The target is a tropinesterase from Xanthobacteraceae, possibly a single domain of the protein. The site spans helical surface, a short loop and the strand that follows it, and the binder is a nanobody (VHH).

Target sequence: MVPPTTDVIDTPAGAIECLRVAGGADPARGSFILLHGIQGTAASWSAVAARLGGERVILMPNLRGRGRSLSPPSPEAYTLAHFAADLHAVIEAAPAPVTLVGWSMGVLVALSYLSRHDPARLDGLVLASGTACAGTEAVWFHSDSHEGLAEEARLRAERLALSAYATPVAVAGAWQSVRNADLSAALAGIVLPTLVLHGAEDDQCPLAHGRRIAEGIPGARLDVWPGAGHNLMAQDPERFAQALLRLYAAARGDMLAATQ

Starting nanobody sequence: EVQLVESGGGVVQPGGSLRLSCAASGFTISDYAMYWYRQAAGIERELIASILTDGATLYVDSVKGRFTISRDNSENTMYLQMNSLRAEDTGLYYCAARNAWGYPLRMYWGQGTLVTVSS

Structure prediction before any mutation:
Amino acid sequence: MVPPTTDVIDTPAGAIECLRVAGGADPARGSFILLHGIQGTAASWSAVAARLGGERVILMPNLRGRGRSLSPPSPEAYTLAHFAADLHAVIEAAPAPVTLVGWSMGVLVALSYLSRHDPARLDGLVLASGTACAGTEAVWFHSDSHEGLAEEARLRAERLALSAYATPVAVAGAWQSVRNADLSAALAGIVLPTLVLHGAEDDQCPLAHGRRIAEGIPGARLDVWPGAGHNLMAQDPERFAQALLRLYAAARGDMLAATQ
Amino acid sequence: EVQLVESGGGVVQPGGSLRLSCAASGFTISDYAMYWYRQAAGIERELIASILTDGATLYVDSVKGRFTISRDNSENTMYLQMNSLRAEDTGLYYCAARNAWGYPLRMYWGQGTLVTVSS
């Protein structure tokens, strides 16, 4: 297993730290980009990344407010649109084509990107444990105070087996953006090969939200994991890695079938 | 066993209206996500409207506000009401359905119905 290296990607807003595993992969095969959740970091992906080695370049950005990436002081700088702009810079720097993988909030970041930017560099989409619209059914935080939010976020991170956390201001801004977002309209325009992964026992994003995403993207395949919860990468990183590899293989086959 | 049959296509002037029907047999449409696609000459088939199992409707920007997808569960039929038609709406219109429950997820297709908006 090849340990990750750290890249810095300059954006108009500042620097984005990105963990990279190349493992001898041919850059012409493109990349996987793996997007973490609301309080997580690139470290959320280490077990999955270890199992993807050698096929493609793997990029795991720390979105703003995480790791050594830019950390604006205002929660207003931590919206889904801001995360999508950070992602855009990562996609532009990545070996093309890119399979974009979002977990939890990372699903909304991916959908926000697709609603705002040309998908020409993308060859596939994986949407894991996510929602297109949190509404009243996907409530990740309940506290009204910074102290309560910080403690709630710590307890949630322990329950989800996260190894590191976003800053409190980043979580606060992100949650306000997430809870007010409805990206359901973006689904109809997605023509990419798409895999939706969802645990049947997910208590953060109900299974019905994953099903709505899969139904809203007609080419999407839905893979429901019985007995699995929210953090699929921690629960079965081998199964998660194999799902990514199968989508990559199918996207090449689907792309060839479409040209004939 | 599963069949989707479109009807209601025809020739219409710009600014006109047309209502497409998709009669389904072999399954109950309320259990399936249902879709309208269109295909203009020389272009790949594109999704334009969806009605999901929970009743939510989705539209691409080019038809939003002009087209309305609906279904009648008692007649096992989906509809597309098309208003303010434009020349660029000309094409072959397909209905499609996906099983909302279980796996594998499989798309079923109709044969298509032709809509011509003549200028």
């Amino acid at each position: 297993m090849v340990p990750p290296t750290t890249d810095v990607i300059d954006t108009p807003a500042g620097a984005i730290e990105c963990l990279r595993v190349a493992g001898g992969a041919d850059p012409a095969r493109g990349s996987f980009i793996l997007l973490h959740g609301i309080q997580g970091t690139a470290a959320s992906w280490s077990a999955v990344a270890a199992r993807l080695g050698g096929e493609r370049v793997i990029l795991m950005p720390n979105l703003r407010g995480r790791g050594r990436s830019l950390s604006p002081p205002s929660p207003e700088a931590y919206t889904l649109a801001h995360f999508a702009a950070d992602l855009h810079a990562v996609i532009e720097a990545a070996p093309a084509p890119v399979t974009l993988v979002g977990w939890s909030m990372g699903v909304l970041v991916a959908l926000s990107y697709l609603s705002r930017h040309d998908p020409a560099r993308l060859d596939g989409l994986v949407l894991a444990s996510g929602t297109a619209c949190a509404g009243t059914e996907a409530v990740w935080f309940h506290s009204d105070s910074h102290e309560g939010l910080a403690e709630e976020a710590r307890l949630r991170a322990e329950r989800l087996a996260l190894s590191a956390y976003a800053t409190p201001v980043a979580v606060a801004g992100a949650w306000q953006s997430v809870r007010n977002a409805d990206l359901s309209a973006a689904l109809a325009g997605i023509v990419l090969p798409t895999l939706v992964l969802h645990g049947a026992e997910d208590d953060q994003c109900p299974l019905a939200h994953g099903r709505r995403i899969a139904e809203g993207i007609p080419g999407a395949r839905l893979d429901v994991w019985p007995g699995a919860g929210h953090n699929l990468m921690a629960q079965d990183p081998e199964r998660f890695a194999q799902a990514l590899l199968r989508l990559y293989a199918a996207a090449r086959g689907d792309m060839l079938a479409a040209t004939q | 066993e599963v069949q989707l049959v479109e009807s209601g296509g025809g020739v219409v002037q710009p600014g006109g209206s047309l209502r497409l029907s998709c009669a389904a047999s072999g399954f109950t449409i309320s259990d399936y996500a249902m879709y309208w696609y269109r295909q203009a000459a020389g272009i790949e088939r594109e999704l334009i409207a969806s009605i999901l199992t929970d009743g939510a409707t989705l539209y691409v920007d080019s038809v939003k506000g002009r087209f309305t997808i609906s279904r009648d569960n008692s007649e096992n039929t989906m509809y597309l009401q098309m208003n303010s038609l434009r020349a660029e709406d000309t094409g072959l219109y397909y209905c499609a359905a996906r099983n909302a429950w279980g796996y594998p997820l499989r798309m079923y297709w109709g044969q298509g119905t032709l809509v011509t908006v003549s200028s």

Every structure and binding effect described here is computed, and nothing is measured. Numbering is sequential along each chain and follows no antibody scheme.

On the target, a helix carrying Arg211, Arg212, Ala214, Glu215 and Gly216 leads through the Ile217–Gly219 loop into a strand running from Ala220 to Val224. Ser184 and Ala188 lie on a helical stretch nearby. All mutations are in the binder, and each is made on the incumbent, the best design so far.

## Trial 1: Thr53Leu

Thr53Leu, in CDR2, ranks far worse than the starting design. The threonine rests against target Glu215 and hydrogen-bonds to it through both backbone and side chain. The variant has no reliable pose, so the cause must be inferred: leucine removes a hydroxyl and puts a larger, nonpolar group beside a carboxylate.

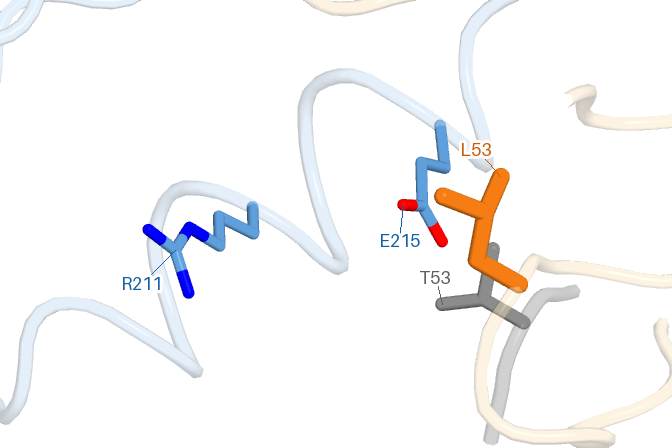
Thr53Leu beside target Arg211 and Glu215, with the old side chain in gray, the new one in orange and target residues in blue. These views use one predicted model apiece and draw its polar contacts as dashes; some don't hold up in repeat predictions, and the text doesn't count them.

## Trial 2: Arg98Glu

In CDR3, Arg98Glu is predicted to be severely damaging. Arginine hydrogen-bonds to the backbone of target Ala214, Pro218 and Ala220, probably through carbonyl oxygens exposed where the helix ends. The variant cannot be placed with confidence. A negatively charged glutamate would be expected to repel those oxygens and has no hydrogen to donate to them.

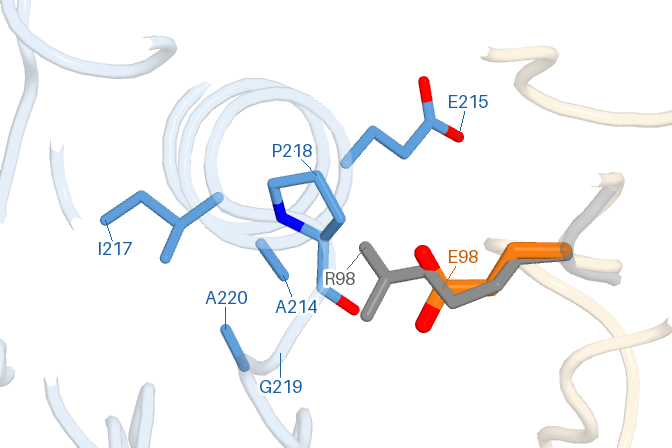
Arg98Glu laid onto the earlier design's pose, near target Ala214, Pro218 and Ala220.

## Trial 3: Thr53Tyr

Thr53Tyr is predicted to destabilize the complex greatly. No dependable binding mode emerges once threonine's hydrogen bonds to target Glu215 are disturbed. Tyrosine has a hydroxyl too, but carries it at the far end of a ring. Together with leucine, this suggests that the position needs a small side chain with its donor close to the backbone.

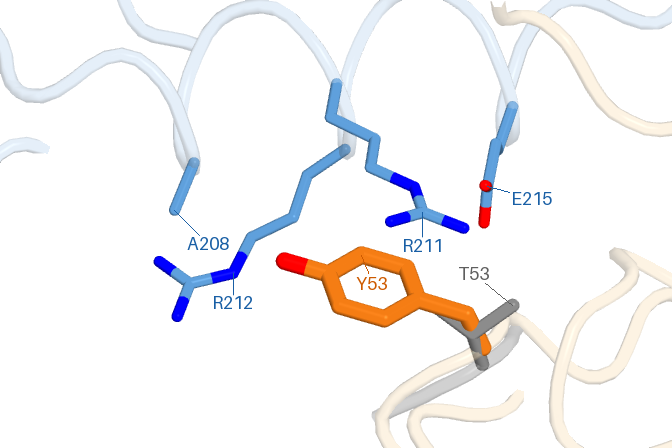
Thr53Tyr with target Ala208, Arg211, Arg212 and Glu215.

## Trial 4: Arg98Phe

With Arg98Phe the design ranks much worse, and the starting sequence remains the incumbent. Phenylalanine might in principle imitate arginine's packing against target Pro218, but it cannot supply the hydrogen bonds to the surrounding backbone. Their loss is the likely cause, although the variant's pose is too uncertain to inspect.

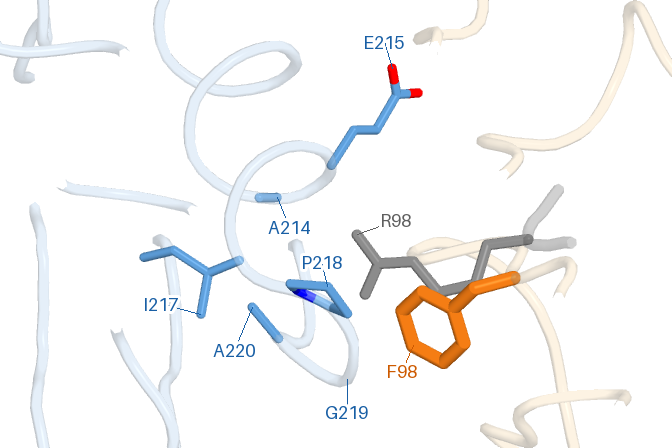
Arg98Phe near target Ala214, Glu215 and Ile217 through Ala220.

## Trial 5: Ala56Leu

Ala56Leu, in CDR2, is predicted to be advantageous and becomes the incumbent. Alanine makes no persistent contact, whereas leucine reaches target Arg212. An arginine has a nonpolar stem beneath its charged tip, and covering it plausibly extends the interface next to the salt bridge that binder Asp54 makes with the same residue.

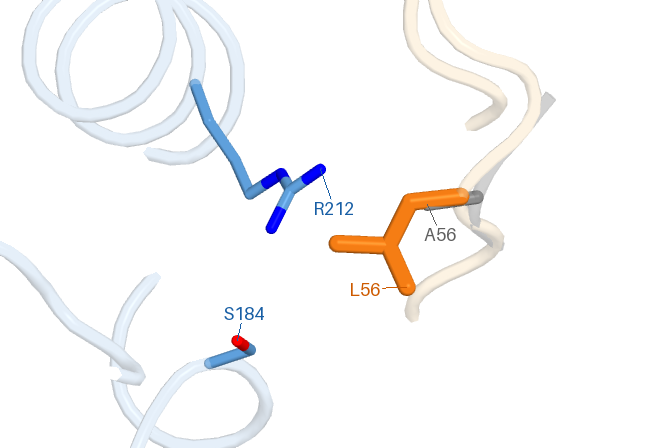
Ala56Leu with target Ser184 and Arg212.

## Trial 6: Leu52Tyr

Leu52Tyr ranks far worse than the Leu56 incumbent. This CDR2 leucine lies against target Glu215 and Gly216, where glycine's lack of a side chain lets the binder approach the helix closely. The tyrosine variant yields no trustworthy complex, perhaps because its long, rigid ring does not fit that space.

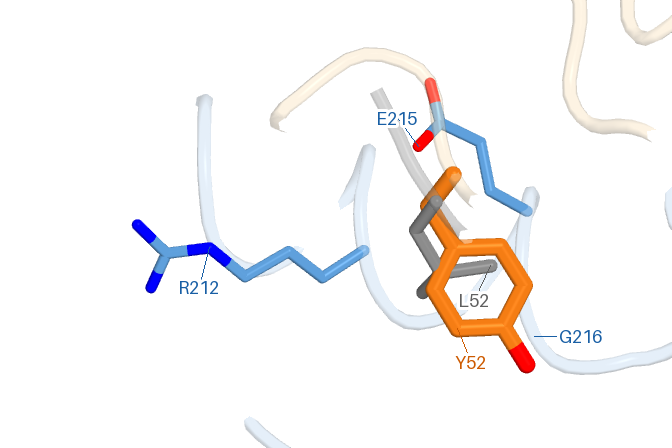
Leu52Tyr beside target Arg212, Glu215 and Gly216.

## Trial 7: Arg98Gln

The mutation Arg98Gln is predicted to be damaging. In the incumbent, arginine hydrogen-bonds to the backbone of target Ala214, Ile217, Pro218 and Ala220. Glutamine bonds only to the backbone of target Gly219, and binder Trp101 loses contact with target Val224. A shorter, neutral donor seems to be only a partial substitute for a positive charge here.

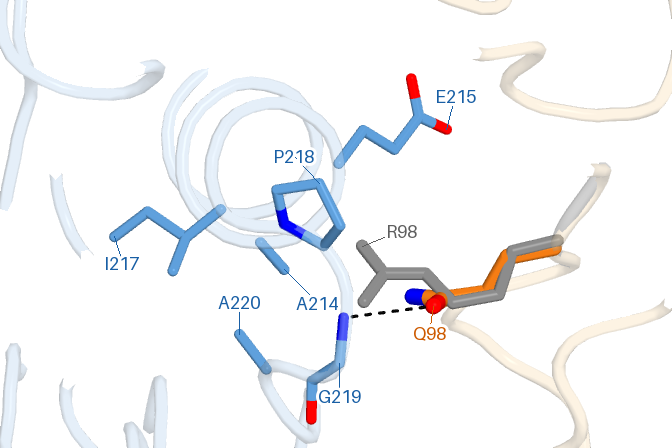
Arg98Gln with target Ala214, Glu215 and the Ile217–Ala220 segment.

## Trial 8: Tyr35Asn

A large destabilization is predicted for Tyr35Asn, in CDR1. Tyrosine hydrogen-bonds to the backbone of target Glu215 and leans on Pro218, while asparagine, apparently too short, keeps no lasting contact. New hydrogen bonds join binder Arg98 to the backbone of target Glu215 and link the backbones of binder Ala100 and target Leu222, but they do not compensate.

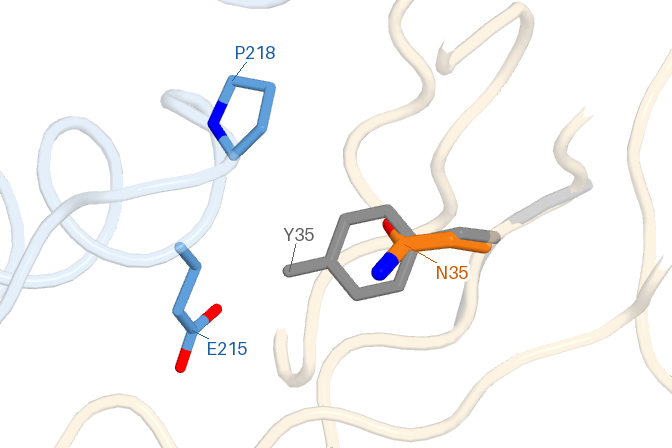
Tyr35Asn with target Glu215 and Pro218.

## Trial 9: Trp101Arg

Trp101Arg, in CDR3, ranks worse than the incumbent. Tryptophan spreads over target Leu207, Arg211, Leu222 and Val224, whereas the new arginine only grazes Arg211. The likely problem is that packing is given up with nothing in return, since the replacement brings a positive charge toward another one.

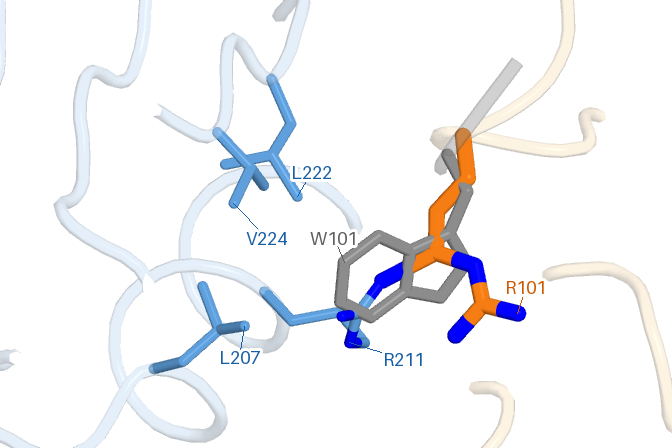
Trp101Arg with target Leu207, Arg211, Leu222 and Val224.

## Trial 10: Tyr35Trp

Tyr35Trp is predicted to be highly damaging. The variant has no credible pose from which to read contacts. Tryptophan is still aromatic, but it is wider and lacks tyrosine's terminal hydroxyl, so it probably cannot both sit against target Pro218 and bond to the Glu215 backbone.

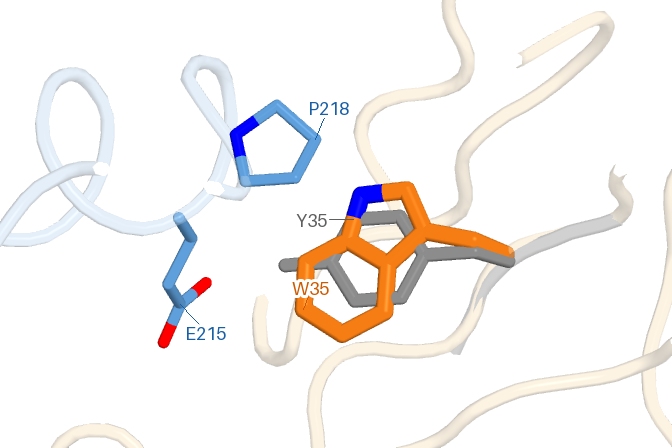
Tyr35Trp laid onto the earlier design's pose, beside target Glu215 and Pro218.

## Trial 11: Ala33Asp

The CDR1 mutation Ala33Asp ranks far worse. Alanine's methyl group touches target Glu215, and with aspartate in its place the binder's position becomes uncertain. Extra bulk and a negative charge beside the glutamate are both plausible causes, and this trial does not separate them.

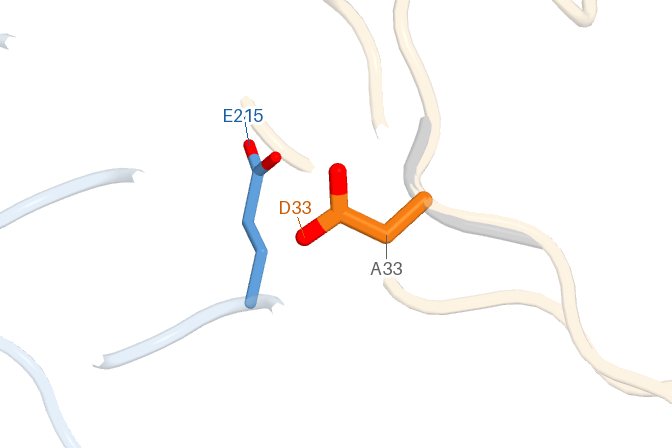
Ala33Asp overlaid on the earlier design's pose, next to target Glu215.

## Trial 12: Trp101Glu

Trp101Glu is predicted to stabilize the complex and is carried forward with Leu56. Glutamate gives up some of tryptophan's broad packing, but it forms a salt bridge with target Arg211 and still touches Leu222. Binder Ala100 also gains a backbone-to-backbone hydrogen bond with target Leu222. Since arginine at this position ranks worse, charge complementarity is a reasonable explanation for the gain.

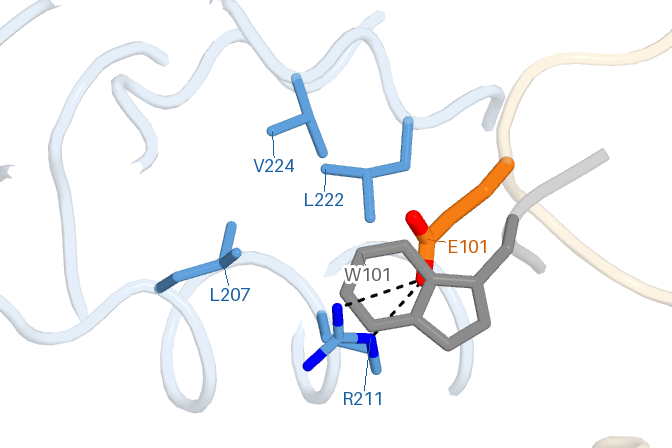
Trp101Glu among target Leu207, Arg211, Leu222 and Val224.

## Trial 13: Ala100Gly

Against the new incumbent, Ala100Gly in CDR3 ranks worse. Alanine contacts target Ala214 and pairs its backbone with that of Leu222. Glycine holds neither interaction, although binder Leu56 picks up its contact with target Arg212 again, one that comes and goes between designs. Glycine has the same backbone hydrogen-bonding groups, so the lost pairing may reflect a more flexible loop as well as the missing methyl.

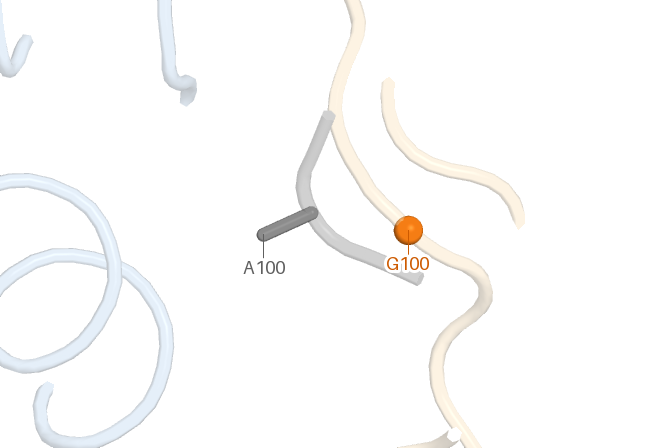
Ala100Gly, with the old binder laid onto the new pose and no target residue near enough to draw.

## Trial 14: Leu52Asp

Leu52Asp is predicted to destabilize the complex severely. The incumbent's leucine covers target Arg212, Glu215 and Gly216, and the variant finds no convincing binding mode. Aspartate would remove nonpolar surface and place an acid near Glu215. Read alongside tyrosine, it suggests that both the shape and the hydrophobicity of leucine matter.

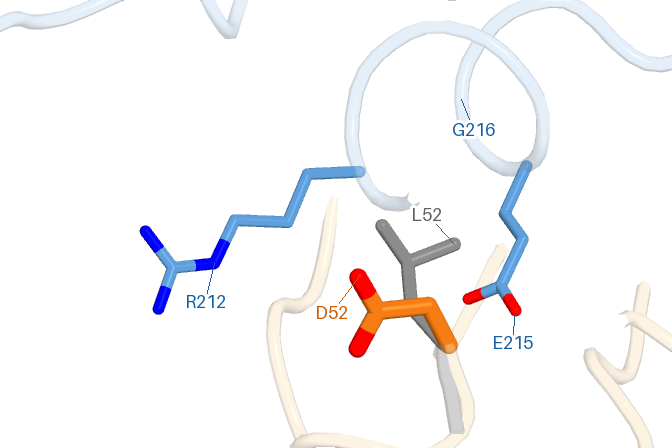
Leu52Asp laid onto the earlier design's pose, with target Arg212, Glu215 and Gly216.

## Trial 15: Arg98Lys

Arg98Lys ranks better, joining Leu56 and Glu101 in the incumbent. Lysine keeps the hydrogen bonds to the backbone of target Ala214, Ile217, Pro218 and Ala220, although neither it nor binder Tyr35 now packs against Pro218. Binder Leu105 gains contact with target Gly219 and Ala220, and binder Leu56 with target Arg212. The compact ammonium group may fit the cluster of carbonyls more neatly and let neighboring residues settle closer.

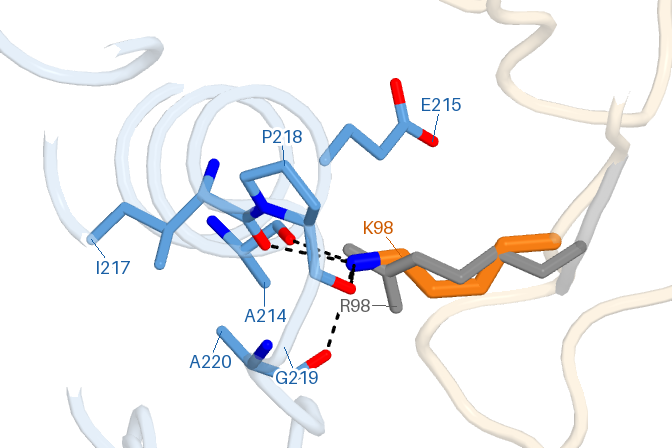
Arg98Lys with target Ala214, Ile217, Pro218 and Ala220.

## Trial 16: Lys98Tyr

Lys98Tyr is predicted to be very damaging. Tyrosine touches target Gly219 and bonds to the backbone there and at Ala220, but lysine's bonds to Ala214, Ile217 and Pro218 disappear. Binder Leu52 leaves target Gly216, and binder Leu105 leaves target Gly219 and Ala220, while binder Tyr35 regains target Pro218. As with glutamine, a neutral donor appears unable to replace the cation, and the ring may also displace its neighbors.

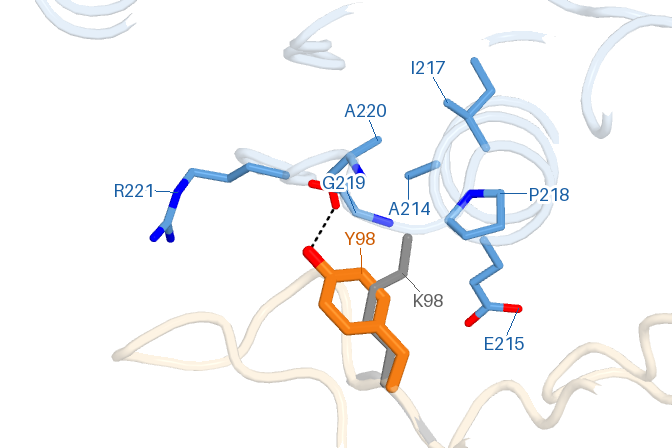
Lys98Tyr near target Ala214, Glu215 and Ile217 through Arg221.

## Trial 17: Tyr35His

Tyr35His ranks worse, leaving the incumbent unchanged. Histidine only brushes target Glu215 and loses the hydrogen bond to its backbone, presumably for lack of reach. The surrounding interface also shifts. Binder Leu58 gains contact with target Leu187 and Gly216, and binder Lys98 with target Glu215, while binder Leu56, Leu105 and Met107 lose target Arg212, Ala220 and Pro218, respectively.

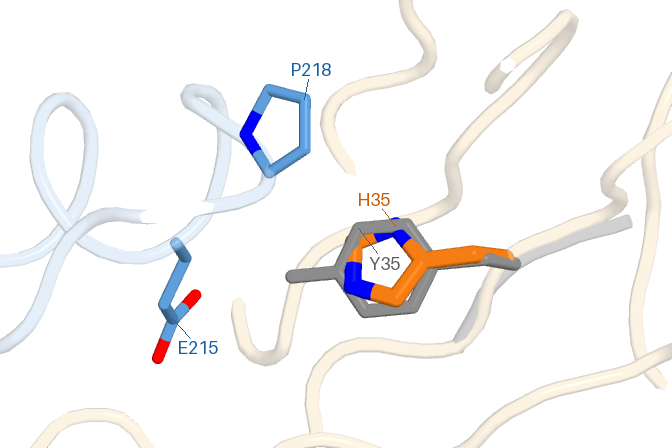
Tyr35His beside target Glu215 and Pro218.

## The final design

The best design in the series carries Ala56Leu, Arg98Lys and Trp101Glu. It ranks far better than the start, and its interface is predicted with confidence.

Final sequence: EVQLVESGGGVVQPGGSLRLSCAASGFTISDYAMYWYRQAAGIERELIASILTDGLTLYVDSVKGRFTISRDNSENTMYLQMNSLRAEDTGLYYCAAKNAEGYPLRMYWGQGTLVTVSS

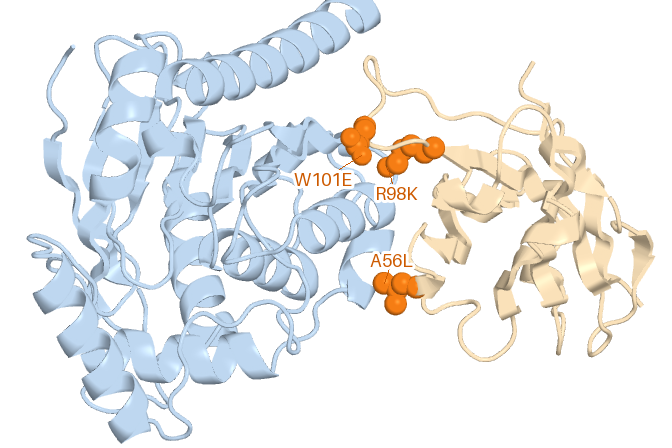
The whole final complex, with the target in pale blue, the binder in pale orange and the side chains that differ from the start as orange spheres.

## What this target wants from a binder

The predictions favor a long, positively charged donor at binder position 98, facing the target backbone at Ala214, Ile217, Pro218 and Ala220. Lysine ranks best and arginine next. Glutamine is predicted to be damaging, and glutamate, phenylalanine and tyrosine much more so.

Around target Glu215, they favor a closely fitted set of binder residues: a small, uncharged Ala33, a Tyr35 long enough to hydrogen-bond to the target backbone, an aliphatic Leu52 and a short, hydroxyl-bearing Thr53. Every replacement tried in this group ranks worse.

For the target's arginines, the favored partners are acids and adjacent nonpolar packing. Binder Glu101 pairs with target Arg211, while binder Asp54 and Leu56 share target Arg212. Alanine is preferred to glycine at binder position 100, where the backbone pairs with target Leu222. Binder Leu47, Leu58, Tyr103, Leu105 and Met107 supply further packing in the model, although no trial varies them.

The changes to avoid, on these predictions, are extra bulk at binder positions 35, 52 and 53, a shorter side chain at 35, acids at 33 and 52, a positive charge at 101 and loss of the positive charge at 98.